User: The target is a response regulator receiver protein from Bacteroidota, possibly just one domain of it.

Target sequence: MKEVSILYICRNADIVDTMVRVINKTENWKGVGVQTDDQAMEIFSENNFDIILLGSGIEDASEKRLRSYFTSRCEDVIVIQHYGGGSGLLQTEILQALSQKE

Starting minibinder: MSKEEAEEMLQGMKDALGRWFRDIRRVGPENLSLRRVKQMLGVTKMIYKLAYDSPEVRVEALKLIKLLEKIYKKMN

This is the structural model for those sequences.
């Protein structure tokens, strides 16, 4: 079973904690979360991620900066936004992103 | 997938679309993100696929897919 590494980025610490727990409920998914752009870039440079999830509240300038940073270092990484709608939509968003890689 | 899980996914997408439409009214359609529409369309198609045993959810997902496809065509 292929392991999937997922980075979740959101300014709200409680939302980060909640979404990471939801991601990690799936056996082969490994989710980690950070709050700031600098934290996101640091953890990305030290680890391999398949999917980057941008949570609510990420500013447009930050999204552009982060997408540029991630894609310049890894062309295969998929950057998506989490649009809300609870844990069920989160899992569906991840599954849809994974279907695009294969 | 259970009927309840399929209904929750569909409701989540309806809520996200509602929020998105309110944003469009506030900032105007010329600020629509093609990337966001493509992602929402892909996610709704995935809901349709996963809701294999839930005909009512699949009917609603198809309505959303058609709506999103119309929006996608208008955005060039």
């Amino acid at each position: 079973m292929k392991e999937v590494s997922i980075l979740y980025i959101c300014r709200n610490a409680d939302i980060v904690d909640t979404m990471v727990r939801v991601i990690n409920k799936t056996e082969n998914w490994k989710g980690v979360g950070v709050q700031t752009d600098d934290q996101a870039m640091e953890i990305f440079s030290e680890n391999n991620f398949d999917i980057i999830l941008l949570g609510s509240g990420i500013e447009d300038a930050s999204e552009k900066r982060l997408r540029s940073y991630f894609t310049s270092r890894c062309e295969d990484v998929i950057v998506i936004q989490h649009y809300g709608g609870g844990s069920g939509l989160l899992q569906t968003e991840i599954l849809q992103a994974l279907s695009q890689k294969e | 997938m259970s009927k309840e899980e399929a209904e929750e996914m569909l409701q989540g997408m309806k809520d996200a679309l509602g929020r998105w439409f309110r944003d469009i009214r506030r900032v105007g359609p010329e600020n629509l993100s093609l990337r966001r529409v493509k992602q929402m369309l892909g996610v709704t198609k995935m809901i349709y696929k996963l809701a294999y045993d839930s005909p009512e959810v699949r009917v609603e997902a198809l309505k959303l897919i058609k709506l999103l496809e119309k929006i996608y065509k208008k955005m060039n």

Expert: Every structure and outcome here reflects a computed prediction of the interface, not a laboratory measurement.

User: What do M13W, R35I and T44S do to the binder?

Expert: Together they are predicted to be harmless but no real help, so the starting design remains the current lead. In helix 1, W13 keeps methionine's contact with target L89 and also reaches Y83. In helix 2, I35 removes a positive charge beside target R67, while position 44 makes no lasting contact. Binder V43 loses target T92 and Q96, which may offset any gains.

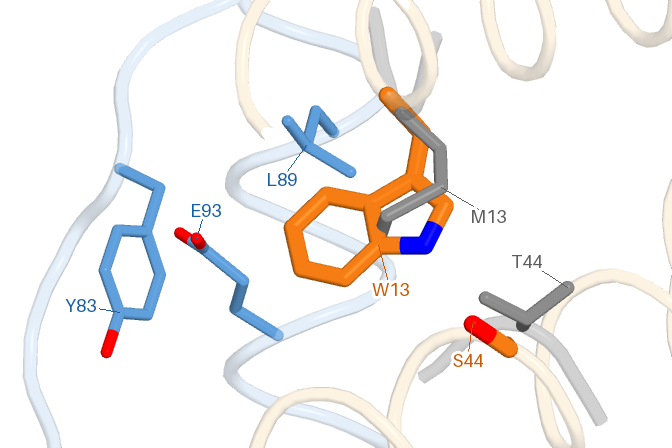
M13W and T44S are shown with target Y83, L89 and E93, with old side chains gray, new ones orange and target residues blue. Dashes in these pictures mark polar contacts in a single prediction; the discussion ignores those that don't recur across predictions.

User: What about L10I with M13W and R35I?

Expert: This variant is predicted to bind better and becomes the current lead. W13 now hydrogen-bonds to target T92, and I35 only grazes R67. Binder A16 shifts from target Y83 to L89, while binder W20 meets Y83. Position 10 has no lasting contact, so why this combination outperforms the previous one is unclear.

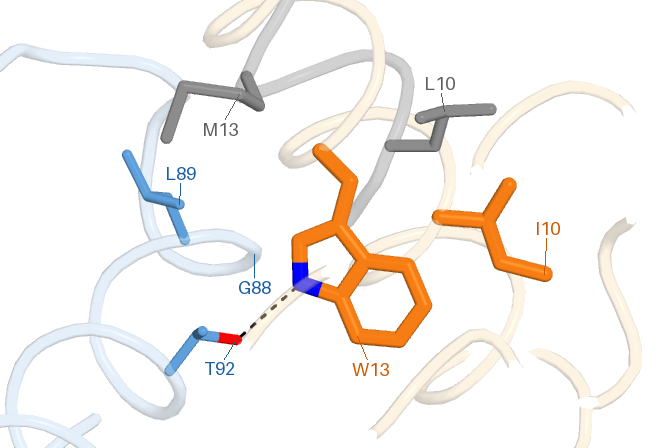
M13W and L10I appear with target G88, L89 and T92.

User: And G12D, in helix 1?

Expert: The modelled interaction gets stronger, and D12 is carried forward. Glycine only brushed target G85, whereas aspartate rests against G86 and G88 and hydrogen-bonds to the G88 backbone. Where this glycine-rich loop runs into a helix, exposed backbone probably suits a short hydrogen-bond acceptor.

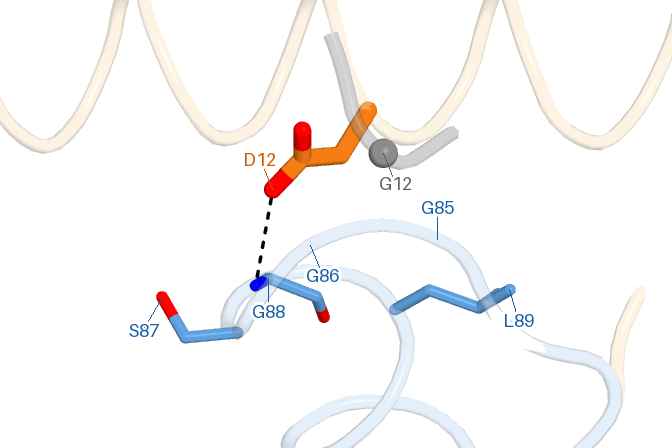
G12D is drawn beside target residues G85 through L89.

User: How do A6R, E7K and M40W fare?

Expert: They are expected to help, and all join the current lead. None of these positions contacts the target consistently, before or after, so contacts don't explain the gain. A change in the binder's charge or internal packing is possible.

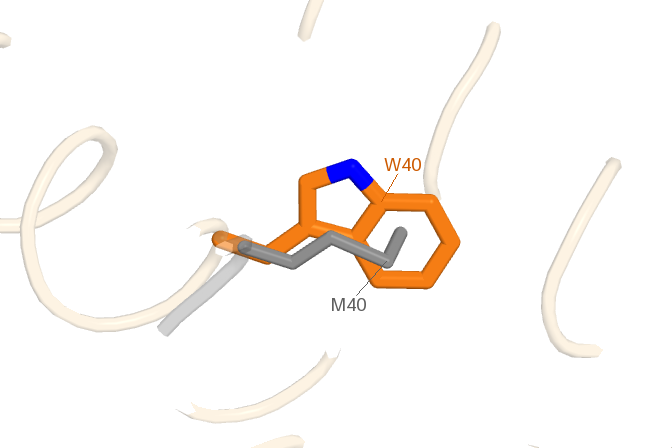
M40W is shown with no target residue close enough to draw.

User: What happens with A16I, V43A and I47V?

Expert: The variant is expected to be a much weaker binder, and the lead stands. It has no reliable predicted placement. In the lead, A16 sits against target L89, V43 against E93 and Q96, and I47 skims T92. Enlarging one side chain while shrinking the others may spoil the fit.

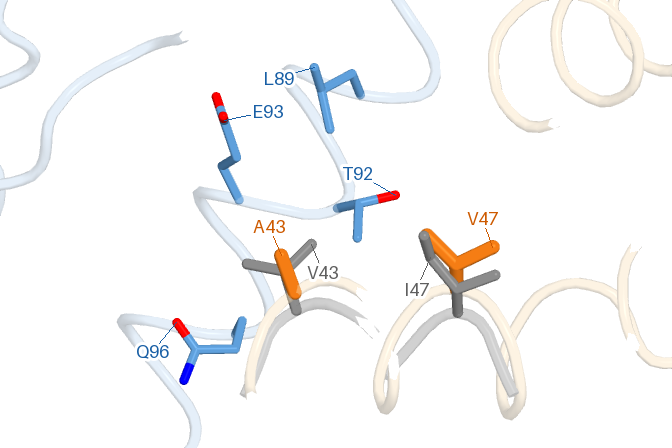
V43A and I47V are shown with target L89, T92, E93 and Q96.

User: And I35V, G42S and V43F?

Expert: These are predicted to be very harmful and are dropped. The binding arrangement becomes uncertain. In the lead, I35 and G42 lie just within reach of target R67 and Q96, respectively. Phenylalanine might crowd the space V43 fills, but no mutation is isolated here.

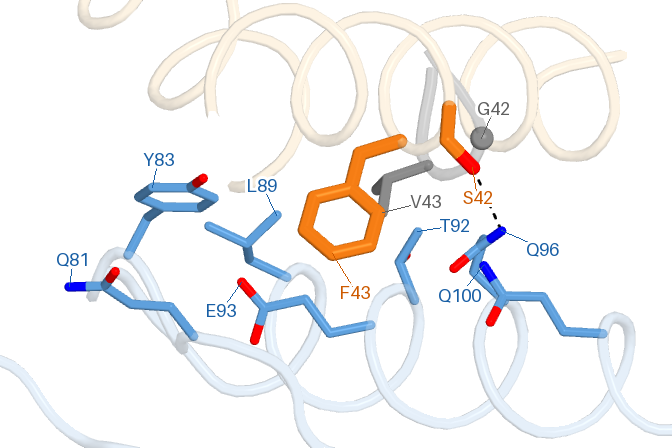
V43F and G42S appear with nearby target residues, including L89, T92, E93 and Q96.

User: What about D12N, V43L and I47L?

Expert: The modelled interaction gets far weaker, with no dependable placement, so the lead is unchanged. Asparagine removes the charge from the side chain bonded to target G88. The leucines stay hydrophobic but change the shapes facing T92, E93 and Q96, which could also matter.

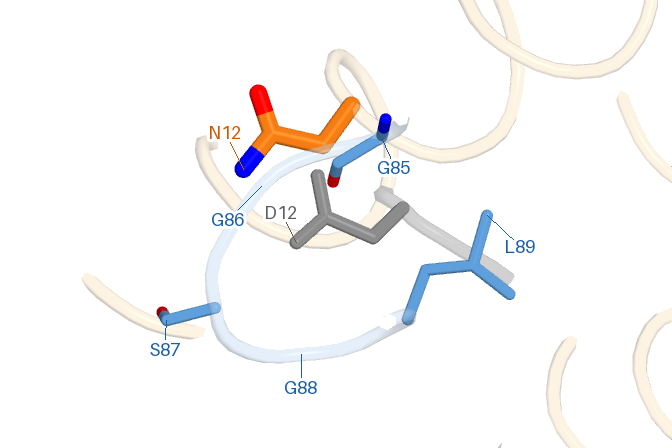
D12N is drawn with target residues G85 through L89.

User: What does Q39L do alone?

Expert: It is expected to hurt badly and is not kept. Q39, in helix 2, lies against target I80 and hydrogen-bonds to the backbone of Q81, in a strand. Leucine cannot make that bond and contacts Y83 instead. Binder M46 gains target L95, but that apparently cannot replace the polar anchor.

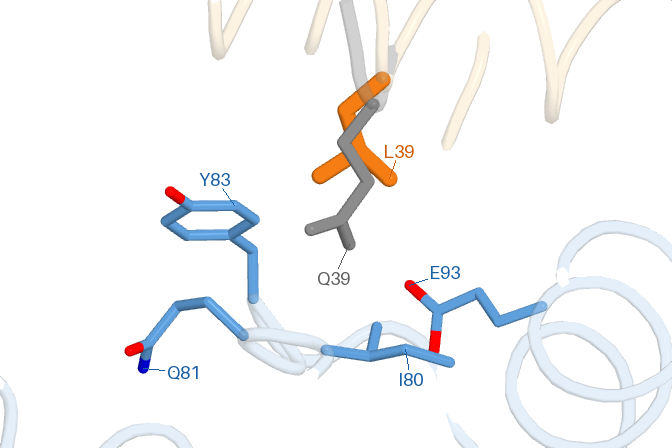
Q39L is shown with target I80, Q81, Y83 and E93.

User: How about M9Y, I47S and L50Q?

Expert: This variant is predicted to bind far worse and is set aside. Y9 touches target G88 as methionine did, S47 skims L89 and T92, and Q50 turns a faint T92 contact into a hydrogen bond. Binder D12, however, loses its snug contact with G88. Making positions 47 and 50 polar may also cost more than the new bond returns.

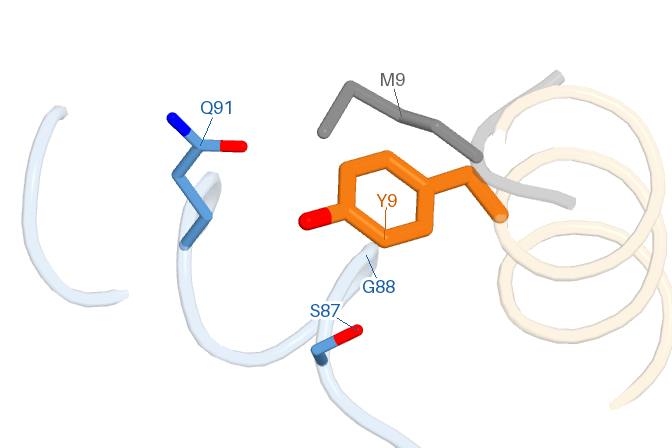
M9Y appears beside target S87, G88 and Q91.

User: And D12K, A16F and V43N?

Expert: A much weaker binder is expected, so the lead stays. No trustworthy arrangement emerges. Lysine reverses the charge beside target G88, phenylalanine adds bulk by L89, and asparagine makes the contact with E93 and Q96 polar. Any of these could be responsible.

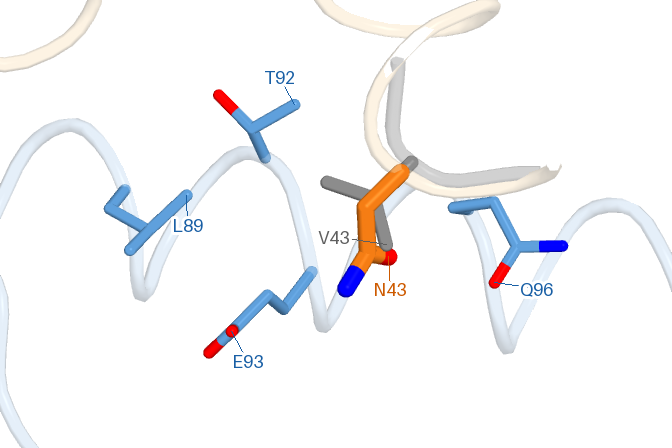
V43N is shown with target L89, T92, E93 and Q96, with the variant laid onto the earlier design's pose.

User: What comes of W13N, R36Y and M46N?

Expert: They are predicted to be very harmful, and none is retained. N13 still hydrogen-bonds to target T92, and N46 still touches T92 and Q96, though both offer less nonpolar surface. Y36 lies against target Q81 and Y83 but lacks arginine's hydrogen bonds to them, a plausible part of the cost.

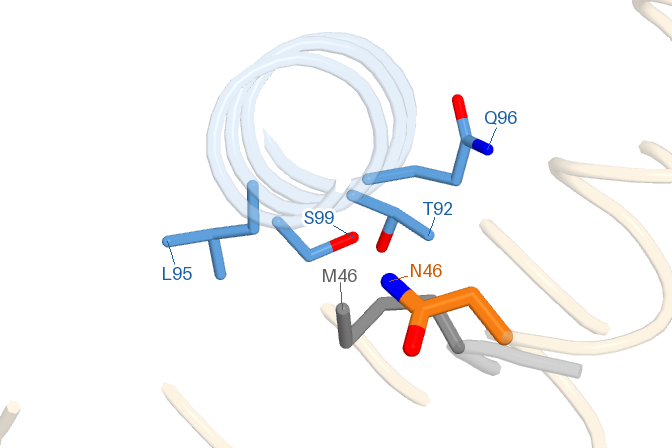
M46N is drawn with target T92, L95, Q96 and S99.

User: What about Q39N?

Expert: The modelled interaction weakens sharply, so Q39 stays. Asparagine has the same amide but is a carbon shorter. It loses target I80 and the bond to the Q81 backbone, only brushing Q81 and Y83. Reach appears to matter as well as polarity.

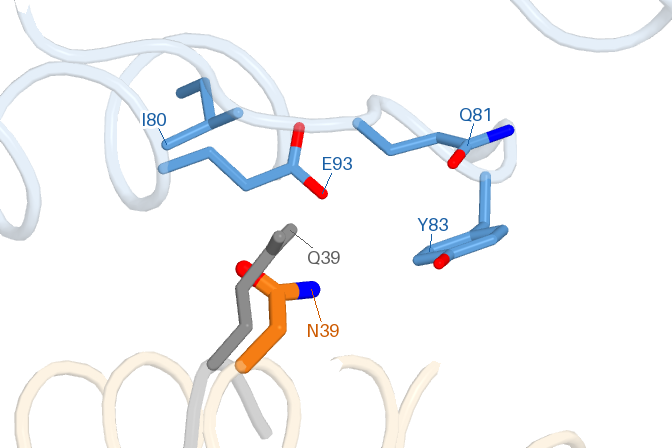
Q39N appears with target I80, Q81, Y83 and E93.

User: And V43L by itself?

Expert: It is predicted to bind much worse and is discarded. Leucine touches target E93 and Q96 just as valine did, but binder D12 loses its close fit against G88, while binder L50 gains T92. The longer side chain may nudge the whole binder out of position.

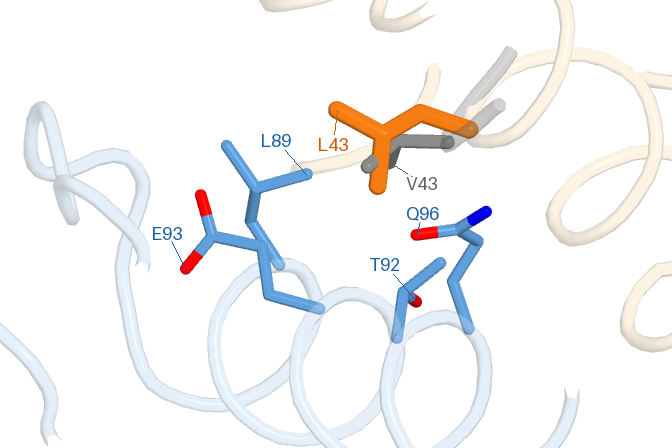
V43L is shown with target L89, T92, E93 and Q96.

User: What about I47L by itself?

Expert: This is expected to hurt greatly, so I47 remains. Both side chains merely graze target T92, leaving the loss unexplained locally. Binder W13 gains a hydrogen bond to the target G88 backbone while D12 loses close contact there, hinting that position 47 influences how the helices sit.

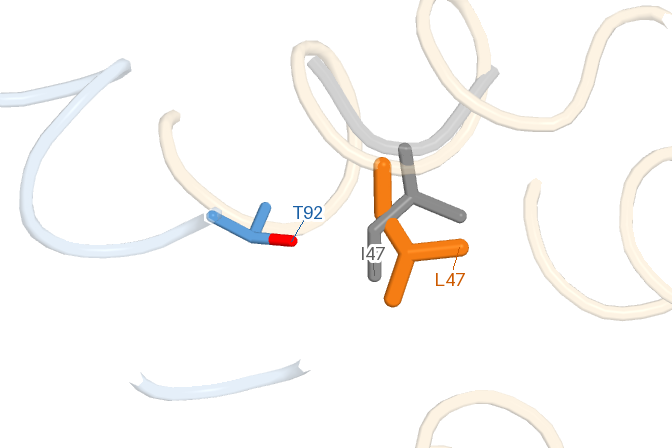
I47L is drawn beside target T92.

User: How do M9K, R36N and I47R fare?

Expert: The variant is expected to be a far weaker binder and is not adopted. Its placement is unreliable. Asparagine may be too short for R36's bonds to target Q81 and Y83, and the other mutations put positive charges where hydrophobic residues approached G88 and T92.

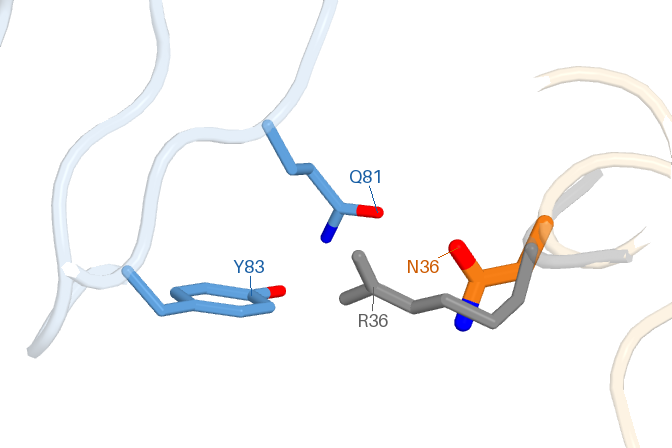
R36N is shown with target Q81 and Y83, with the variant laid onto the earlier design's pose.

User: And M9H, D12S and Q39R?

Expert: The modelled interaction becomes much weaker, and the lead holds. H9 still touches target G88. R39 keeps the I80 contact and the Q81 backbone bond, adding a salt bridge to E93. But S12 loses aspartate's bond to G88, and binder V43 loses target Q96. Those losses may outweigh the salt bridge, though arginine could itself be a poor fit.

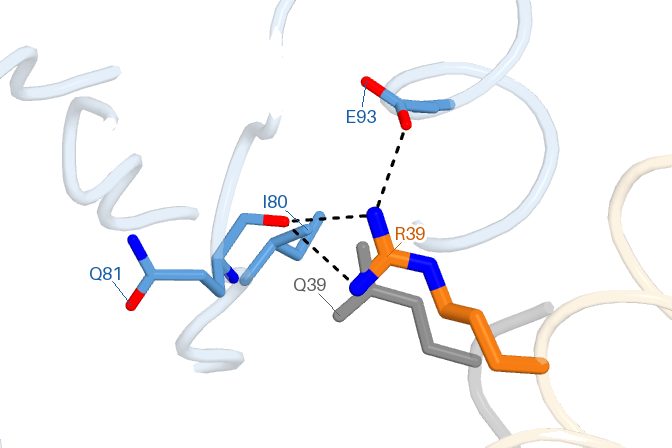
Q39R appears with target I80, Q81 and E93.

User: What does M46N do alone?

Expert: It is predicted to be very harmful, so M46 stays. Methionine lies across target T92 and Q96, and with asparagine the complex has no dependable arrangement. Asparagine kept those contacts alongside W13N and R36Y, yet that variant also fared badly, suggesting a need for a longer, nonpolar side chain.

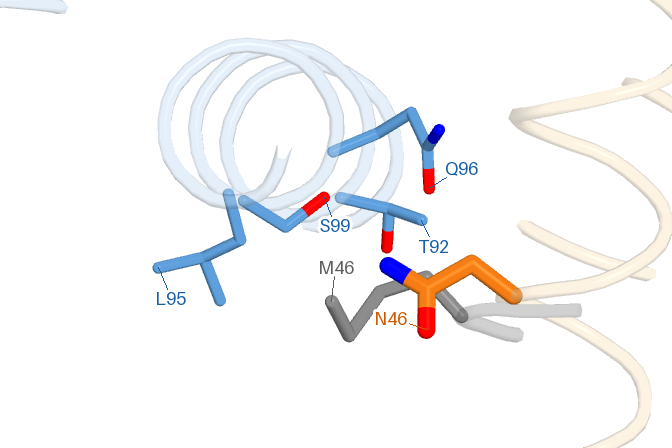
M46N is shown beside target T92, L95, Q96 and S99.

User: Which design is best overall?

Expert: The current lead, carrying A6R, E7K, L10I, G12D, M13W, R35I and M40W. It is predicted to bind far better than the start, with a confidently modelled interface.

Final sequence: MSKEERKEMIQDWKDALGRWFRDIRRVGPENLSLIRVKQWLGVTKMIYKLAYDSPEVRVEALKLIKLLEKIYKKMN

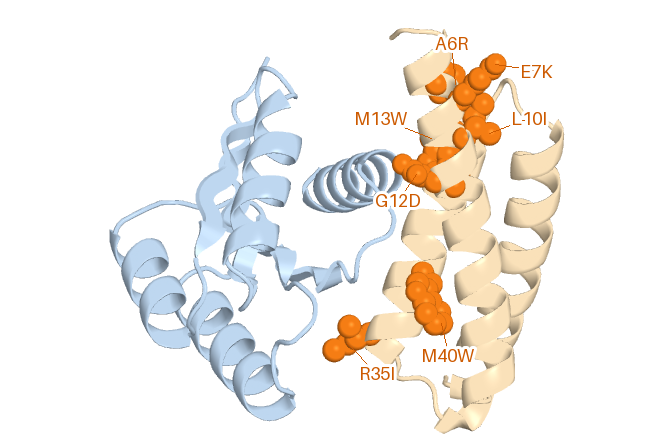
The whole final complex shows the target in pale blue and the binder in pale orange, with side chains that differ from the start as orange spheres.

User: What does this target want from a binder?

Expert: The predictions favor polar anchors to exposed backbone, flanked by closely fitted nonpolar side chains. The best-supported anchors are binder D12, a short acceptor at target G88, and Q39, an amide long enough to reach Q81. Binder R36 adds hydrogen bonds to target Q81 and Y83, and W13 to T92, though neither is varied alone.

Around these, the predictions favor compact V43 against target E93 and Q96, long M46 across T92 and Q96, and I47 despite its faint contact. Binder M9 covers target G88, while A16 and W20 meet L89, with less evidence about what each requires.

They disfavor shortening Q39 or making it hydrophobic, asparagine at 46, and even the conservative leucine at 43 or 47. Replacing D12, A16 or R36 also looks risky, although that evidence comes only from combined mutations.